The target is a PilZ domain protein from Tsuneonella. Its site spans several strands and their adjoining loops, mixing charged and polar side chains with exposed aromatics.

Target sequence: MADERSEQRHPLDVWGYYRTSSGGKREVPIKDLSETGCRFYDKFSSLLPDMQISLRIETLGPFPATVRWQEDGYVGVEFEHRLYGPTFDHIRLRLSRQST

The starting binder is an antibody Fv: VH: QVQLPESGPRLVKPSETLSLTCSVSGESITSANNLWTWIRQHPGKGLEWIGNINTGLSTFYSPSLKTRLTISIDTSKNQFYLRLNSATAADTAVYYCARIRRYYDDEIGDLIYEAVWGQGTTVTVSS VL: DIVMTQSPLSLPVTPGEPASISCRSSQSLLSVSGYTYLDWYLQKPGQSPQLLIYLASNRASGVPDRFSGSGSGTYFTLKISRVEAEDVGVYYCMQTLTSTDTFGQGTKVEIK

Predicted structure:
């Protein structure tokens, strides 16, 4: 149950959750994070450019963001306000290790 | 209740484009959490996934068909489509459309899957 | 592509007997999110396929509790605790881990 999922997760995984104006929470893997935006994977997505979401990255947020593009199941969003600081730097380091 | 009737020509000539329509009733095609899916089954054979499109218009195609394949949505007609160029006899099959829905249920704390299939339409590719 | 291999391909049964179908994937179906992306479908004679099990072990809505799924990694099992006459048909496993989905070859369950 919970043990199975926690034992099967990689320690470098970065998870996010987003909500749209119509509600509902969507758990998504975060793939890239910059100060101004991020990219996540969402194969079942209904997100279109210019839609507004609120995005939580692990325990951080929620952050208001605008959908800028979707392609091949990847969604790119732009944050309303820049995200910076040691916690975000640490998350970006984890993401760079995933992509190796 | 969601229903997904397939329609289109039952006979297609070789080298022509195989075109099918899936009409969605009982639900808006723009509803969240859906993959609009095409699957086929050759005579006497098993199921073969062709591809899907999500409401955000990302497409996902079987590698063996990708170069000939287009899946698209028309939200005003509540329909999605299969287009397979340069048909050959090997494309003869029953074609199904399906709606695969996956959503996170906050109360359960887990993903929930649902699937609805059309009844299938037979397409024969021959001279 | 991930290759899905089912065994057996044909399974004659007597009503009331248990039945077991296996499925093996060419690579692990465990995602980084902790989910195992293996589904089971049943296609009854003359009908469209229907979802039985999703994410390896969850029964779809309306599916009787005599159906159960288990497994992890690359080896998966669908069990029917007591086969009923209405359970005949072809059972398929399907992986949905990657952006491209693949089915197993199918297992035909029939009354002997």
């Amino acid at each position: 149950m919970a043990d199975e999922r926690s034992e099967q997760r990689h320690p470098l995984d970065v998870w996010g959750y987003y909500r749209t104006s119509s509600g509902g929470k969507r758990e998504v893997p975060i793939k890239d994070l910059s100060e101004t935006g991020c990219r996540f994977y969402d194969k079942f997505s209904s997100l279109l450019p210019d839609m507004q979401i609120s995005l939580r990255i692990e325990t951080l947020g929620p952050f208001p963001a605008t959908v800028r593009w979707q392609e091949d199941g990847y969604v790119g969003v732009e944050f309303e306000h820049r995200l910076y600081g040691p916690t975000f730097d640490h998350i970006r380091l984890r993401l760079s290790r995933q992509s190796t | 209740q969601v229903q997904l009737p397939e329609s289109g020509p039952r006979l297609v000539k070789p080298s022509e484009t195989l075109s099918l329509t899936c009409s969605v009733s009982g639900e808006s095609i723009t509803s969240a959490n859906n993959l609009w899916t095409w699957i086929r089954q050759h005579p006497g054979k098993g199921l073969e996934w062709i591809g899907n499109i999500n409401t955000g218009l990302s497409t996902f195609y079987s590698p063996s068909l990708k170069t000939r394949l287009t899946i698209s949505i028309d939200t005003s007609k509540n329909q999605f489509y299969l287009r397979l160029n340069s048909a050959t006899a090997a494309d003869t099959a029953v074609y199904y459309c399906a709606r695969i829905r996956r959503y996170y249920d906050d109360e359960i704390g887990d993903l929930i899957y649902e699937a609805v299939w059309g009844q299938g339409t037979t397409v024969t590719v021959s001279s | 592509d991930i290759v899905m291999t089912q065994s057996p391909l044909s399974l004659p049964v007597t009503p009331g007997e248990p039945a077991s179908i296996s499925c093996r994937s060419s690579q692990s179906l465990l995602s980084v999110s902790g989910y195992t992306y293996l589904d089971w479908y049943l296609q009854k004679p003359g009908q469209s396929p229907q979802l039985l099990i999703y994410l390896a072990s969850n029964r779809a809505s309306g599916v009787p509790d005599r159906f159960s799924g288990s497994g992890s990694g690359t080896y998966f099992t669908l069990k029917i605790s007591r086969v009923e006459a209405e359970d005949v048909g072809v059972y398929y496993c399907m992986q949905t881990l990657t952006s491209t989905d693949t089915f197993g070859q199918g297992t035909k369950v029939e009354i002997k």

Numbering runs sequentially along each chain. Binder residues are marked heavy or light, and unmarked ones belong to the target. All structures and outcomes come from computation, not from experiment. Each step makes one or more swaps in the incumbent, the best design so far.

In step 1, heavy R102->Q in CDR-H3 is predicted to be favorable for binding. Glutamine keeps arginine's contact with target F44 and adds hydrogen bonds to R26 through its backbone and side chain, although heavy D106 loses its salt bridge to K25. A neutral amide probably suits the positive R26 better than another arginine does. The variant becomes the incumbent.

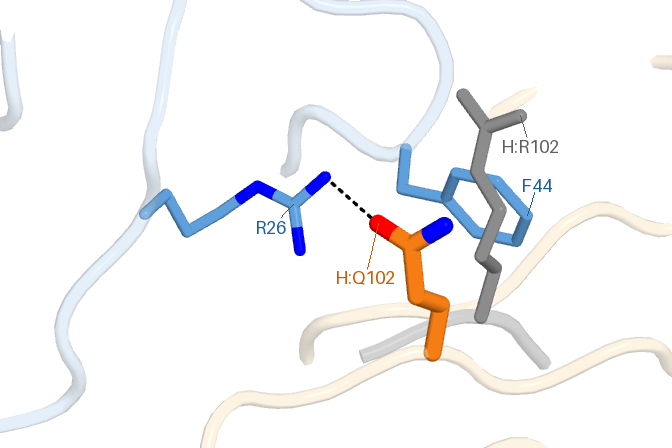
Heavy R102->Q, with the old side chain in gray, the new one in orange, and target R26 and F44 in blue. Only one of the repeated predictions is pictured each time, with dashes for its possible hydrogen bonds; the description keeps to bonds found in a majority of the models.

Under step 2's heavy G56->D, heavy Y104->Q and light Y37->F, the modelled interaction is strongly disfavored. In the incumbent, heavy G56 bonds backbone to backbone with S45, heavy Y104 lies against K25, and light Y37 has no lasting contact. The variant cannot be placed reliably. CDR-H2 may need its glycine to approach S45, but that swap is not tested alone.

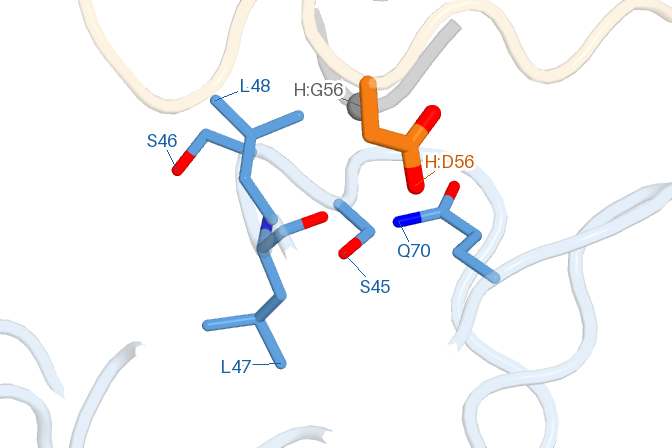
Heavy G56->D overlaid on the incumbent's pose, near target S45, S46 and Q70.

Were the binder to take on light T98->G, as in step 3, the predicted result would be little change. Threonine only grazes K43, whereas the glycine backbone hydrogen-bonds to it. Light T96 gains a similar bond, but light S99 loses one and heavy D106 loses its salt bridge to R19. The changes seem to cancel, and the incumbent stays.

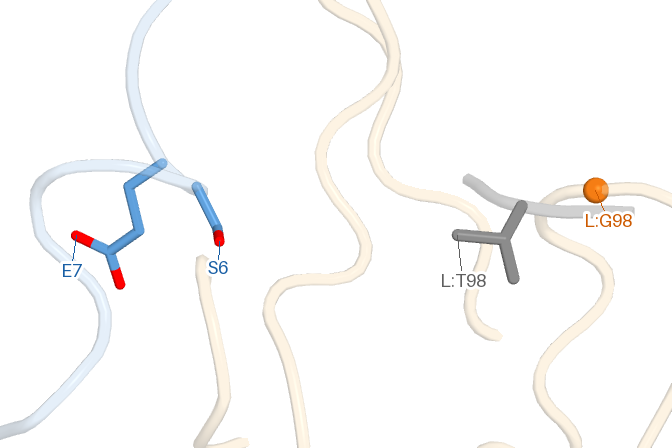
Light T98->G with target S6 and E7.

With heavy R101->F, light L30->N and light Y35->F in step 4, the binder is expected to bind less tightly. Before and after, heavy 101 skims F44, light 35 skims E27, and light 30 makes no steady contact, so the contacts do not explain the loss.

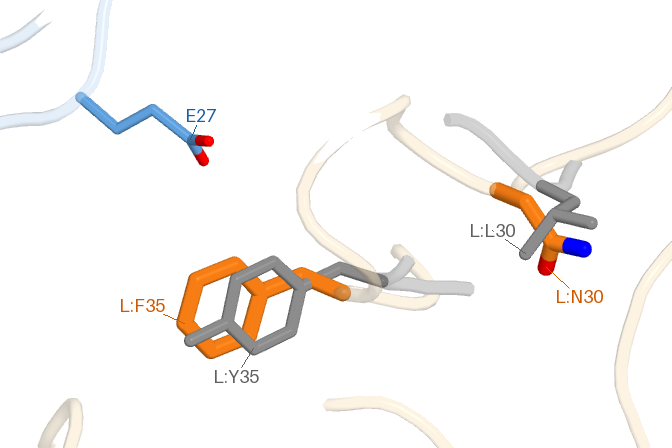
Light Y35->F and light L30->N with target E27.

Step 5's combination of heavy T55->R, heavy G56->L and light L30->Y is computed to be very unfavorable. Both original heavy residues bond to the backbone of S45, and heavy T55 also rests on S46, while light L30 has no regular partner. No dependable pose emerges, perhaps because bulkier side chains obstruct this close backbone pairing.

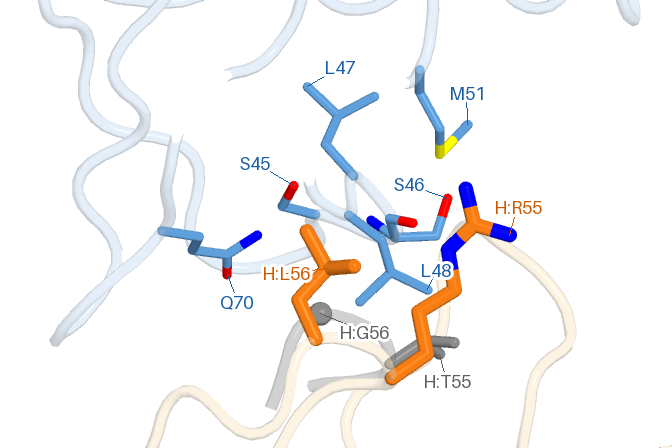
Heavy G56->L and heavy T55->R overlaid on the incumbent's pose, near target S45 to L48.

Under heavy T59->R, step 6, the interaction is predicted to be essentially unaffected. Arginine, like threonine, only brushes D72 and forms no salt bridge with it. Light S99 loses its backbone bond to K43 at no evident cost. The swap is not kept.

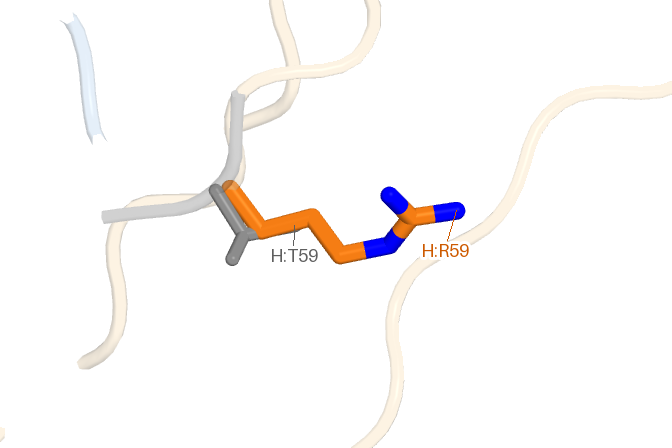
Heavy T59->R, with no target residue near enough to show.

Step 7 introduces heavy I29->V, light S33->N and light L97->D, and the predicted result is an improvement in binding. Light 33 lies against W15 as either serine or asparagine, and the other two positions make no steady contact, which leaves the gain unexplained. All three swaps pass into the incumbent.

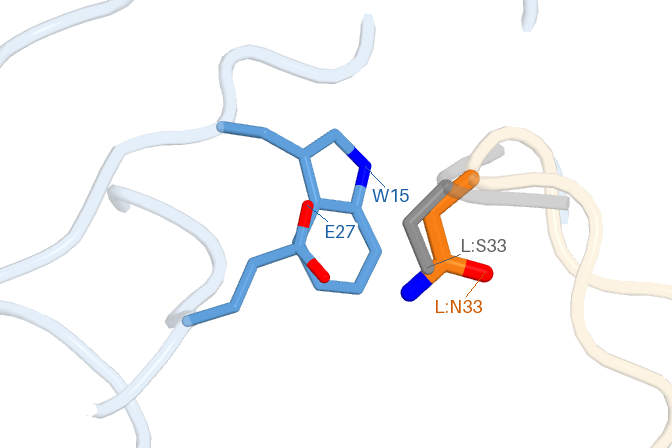
Light S33->N with target W15 and E27.

With light L29->W, light D97->A and light T98->Q in step 8, the binder is expected to bind about as tightly. The first two positions stay out of steady contact. Light 98, whose backbone by now bonds to K43, keeps that bond as glutamine, suggesting that its side chain matters little. Light N33 gains a hydrogen bond to E27 while light V32 comes away from D13. The incumbent stands.

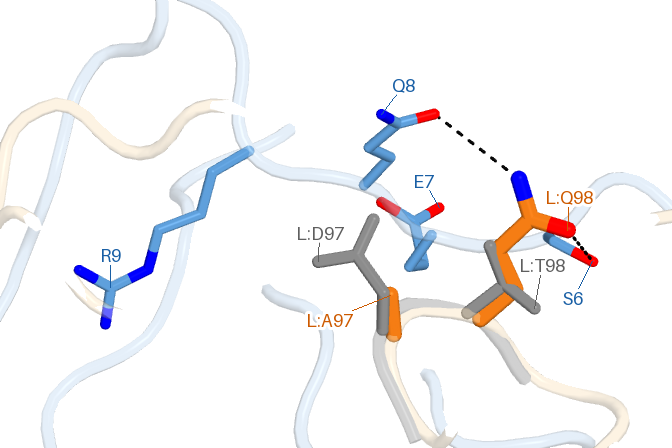
Light T98->Q and light D97->A with target S6 to R9.

In step 9, heavy N54->H is predicted to be highly unfavorable. The asparagine sits against S45 and hydrogen-bonds to both Q70 and the backbone of K43. With histidine, no reliable complex is found. The larger ring probably cannot reproduce the amide's bridging geometry.

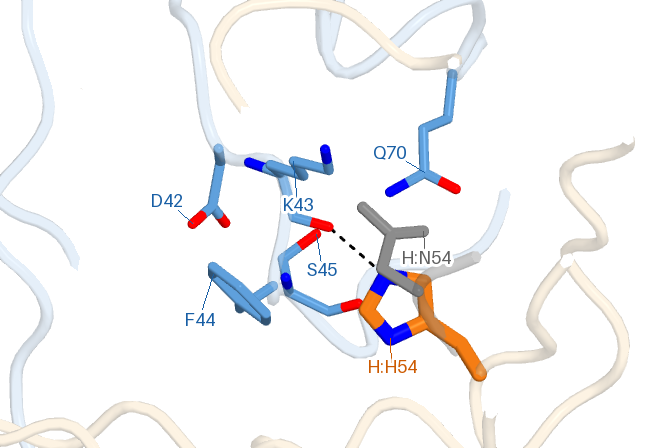
Heavy N54->H among target K43, F44, S45 and Q70.

Under step 10's heavy L35->P and heavy N52->D, modelled binding is strongly disfavored. Proline still touches K43 and F44, and aspartate turns a marginal contact with K43 into a salt bridge, but the binder adopts a different pose. Proline may distort CDR-H1, though the two swaps cannot be separated. A new salt bridge does not guarantee a better interface.

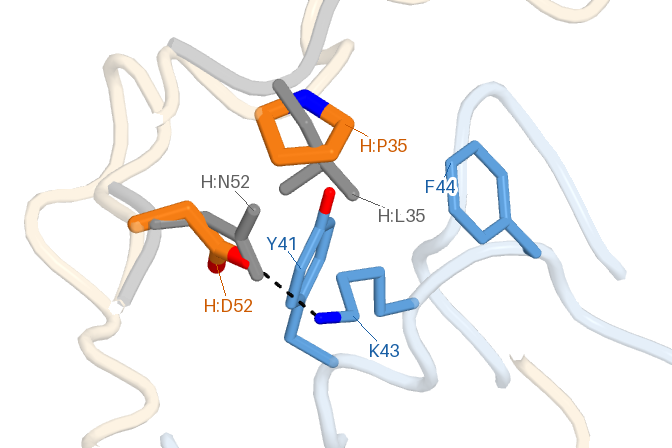
Heavy L35->P and heavy N52->D near target Y41, K43 and F44, with the old binder overlaid on the new pose.

Were the binder to take on heavy L35->K, as in step 11, the predicted result would be a large loss of binding. Leucine nestles against K43 and F44, whereas the lysine variant has no trustworthy pose. A positive charge is likely a poor neighbor for another lysine in this hydrophobic contact.

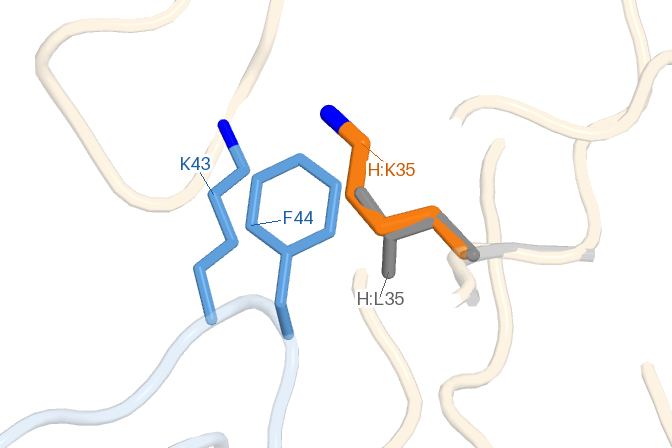
Heavy L35->K with target K43 and F44.

With heavy N52->R and light S31->R in step 12, the binder is expected to bind far less tightly. Heavy 52, formerly just within reach of K43, now puts a positive charge close to it, while light 31 gains only a glancing contact with D13. Repulsion from K43 is a plausible cause, though not an isolated one.

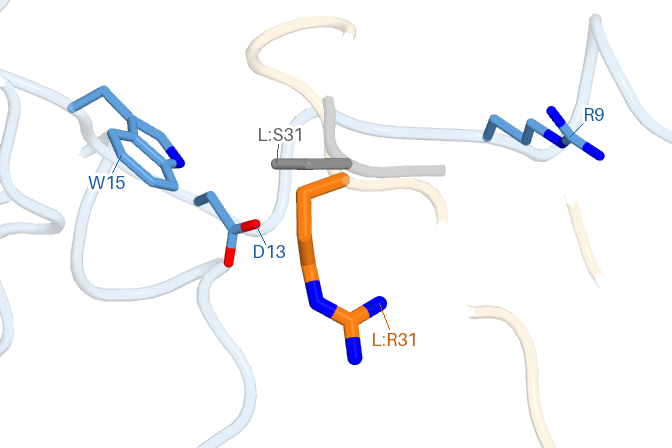
Light S31->R with target R9, D13 and W15.

Step 13's pairing of heavy S58->Q and light S31->G is computed to be roughly neutral. Heavy S58 hydrogen-bonds to Q70 and the backbones of D72 and G73; glutamine leans on Q70 and G73 and bonds to the Y74 backbone instead. Nearby, heavy N54 trades its Q70 bond for contact with F44, heavy F60 leaves Y41 and D72, and new bonds join heavy N52 to K43 and heavy G56 to Q70. Light 31 remains unengaged. One network apparently substitutes for another, and the incumbent stays.

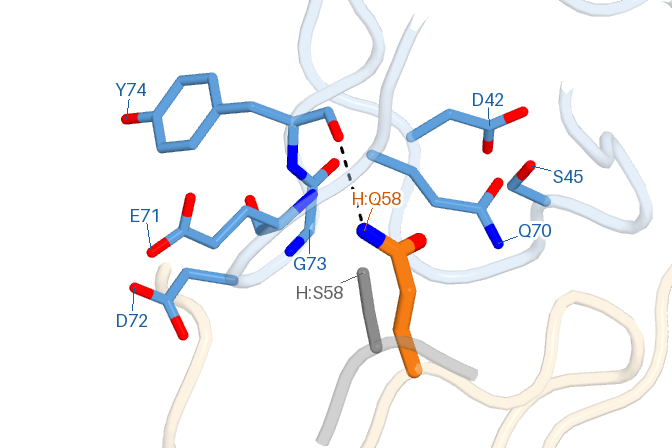
Heavy S58->Q beside target Q70 to Y74.

Under heavy Y113->V and light V32->W, step 14, the interaction is predicted to be favored. Light V32 touches D13 and W15, whereas tryptophan spreads across W15, E27, V28 and P29. Heavy 113 has no steady contact in either form. The gain comes despite lost contacts between heavy N54 and S45, the heavy Q102 side chain and R26, and heavy D106 and R19. Broader coverage of the strands may be responsible, but neither swap is tested alone. Both join the incumbent.

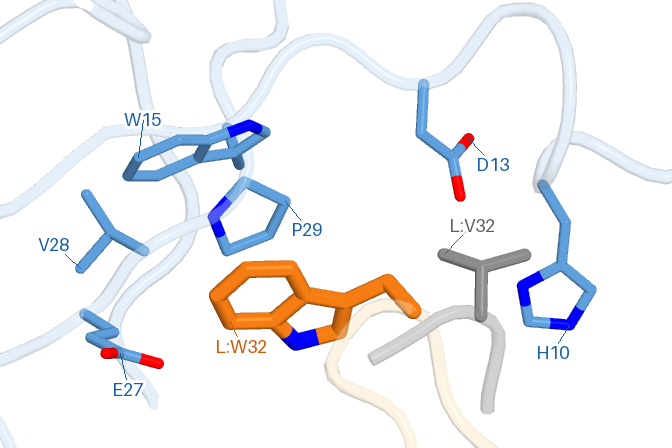
Light V32->W near target W15, E27, V28 and P29, with the old binder overlaid on the new pose.

Step 15 brings in heavy N34->Y, heavy L35->F and heavy R101->W, and the computed result is a severe loss of binding. Heavy L35 presses on K43 and F44, and the other two original residues lightly touch F44. The variant finds no convincing pose, possibly because three aromatics overcrowd this spot.

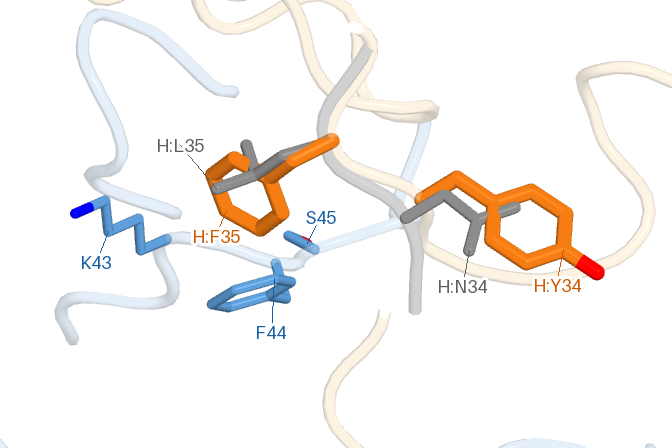
Heavy L35->F and heavy N34->Y overlaid on the incumbent's pose, near target K43, F44 and S45.

With heavy L35->W, heavy G56->M and heavy Q102->M in step 16, the binder is expected to bind much less tightly. Between them, the original residues hold R26, K43, F44 and S45, and the variant's placement is uncertain. Added bulk at heavy 35 or heavy 56 would fit the earlier losses, but the blame cannot be divided.

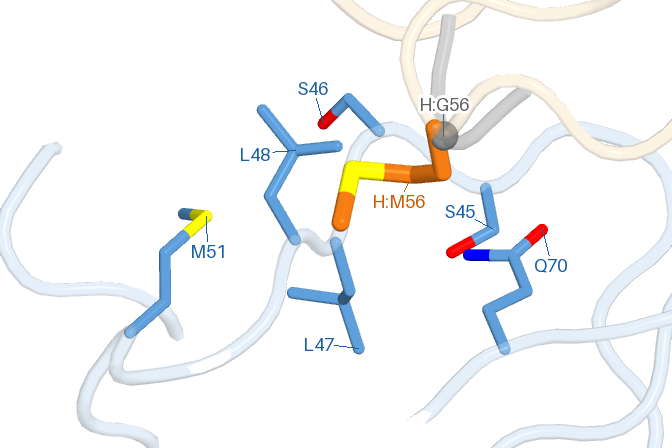
Heavy G56->M overlaid on the incumbent's pose, near target S45 to L48 and Q70.

In step 17, light S99->N with light D101->R is predicted to be very unfavorable. Light S99 only grazes Y41 and K43, while light D101 forms a salt bridge with K43. No reliable pose results. Reversing the charge likely turns attraction into repulsion, although the asparagine may contribute.

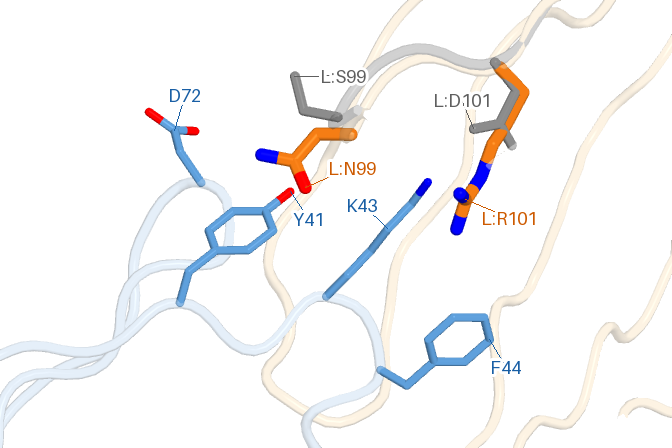
Light S99->N and light D101->R overlaid on the incumbent's pose, near target Y41, K43, F44 and D72.

The best design is the incumbent from step 14, carrying heavy I29->V, heavy R102->Q, heavy Y113->V, light V32->W, light S33->N and light L97->D. Its interface is modelled with confidence, and it is predicted to bind far better than the starting Fv.

Final sequence: VH: QVQLPESGPRLVKPSETLSLTCSVSGESVTSANNLWTWIRQHPGKGLEWIGNINTGLSTFYSPSLKTRLTISIDTSKNQFYLRLNSATAADTAVYYCARIRQYYDDEIGDLIVEAVWGQGTTVTVSS VL: DIVMTQSPLSLPVTPGEPASISCRSSQSLLSWNGYTYLDWYLQKPGQSPQLLIYLASNRASGVPDRFSGSGSGTYFTLKISRVEAEDVGVYYCMQTDTSTDTFGQGTKVEIK

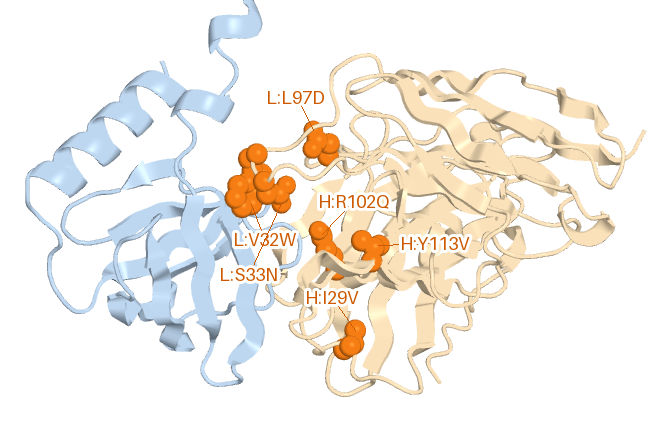
The final complex, with the target in pale blue, the binder in pale orange, and side chains changed from the start as orange spheres.

The predictions favor a binder built around target K43 and F44. The lysine takes a salt bridge from an acid at light 101 and backbone bonds from light T96 and light T98. Leucine at heavy 35 covers both target residues, heavy I100 adds to the cover on F44, and the ring of heavy F60 spans Y41, K43, D72 and G73. CDR-H2 fares best with compact residues: asparagine at heavy 54 to link K43 and Q70, then threonine and glycine to pair with the S45 backbone. Toward R26, which heavy N33 also engages, glutamine is preferred over arginine at heavy 102. A broad aromatic at light 32 appears to suit W15 and E27 to P29, while heavy 58, heavy 59 and light 98 tolerate the swaps tried.

The predictions argue most directly against histidine at heavy 54 and lysine at heavy 35. On the evidence of combined swaps, they also discourage proline or aromatics at heavy 35, replacing the glycine at heavy 56, and positive charge beside K43 at heavy 52 or light 101.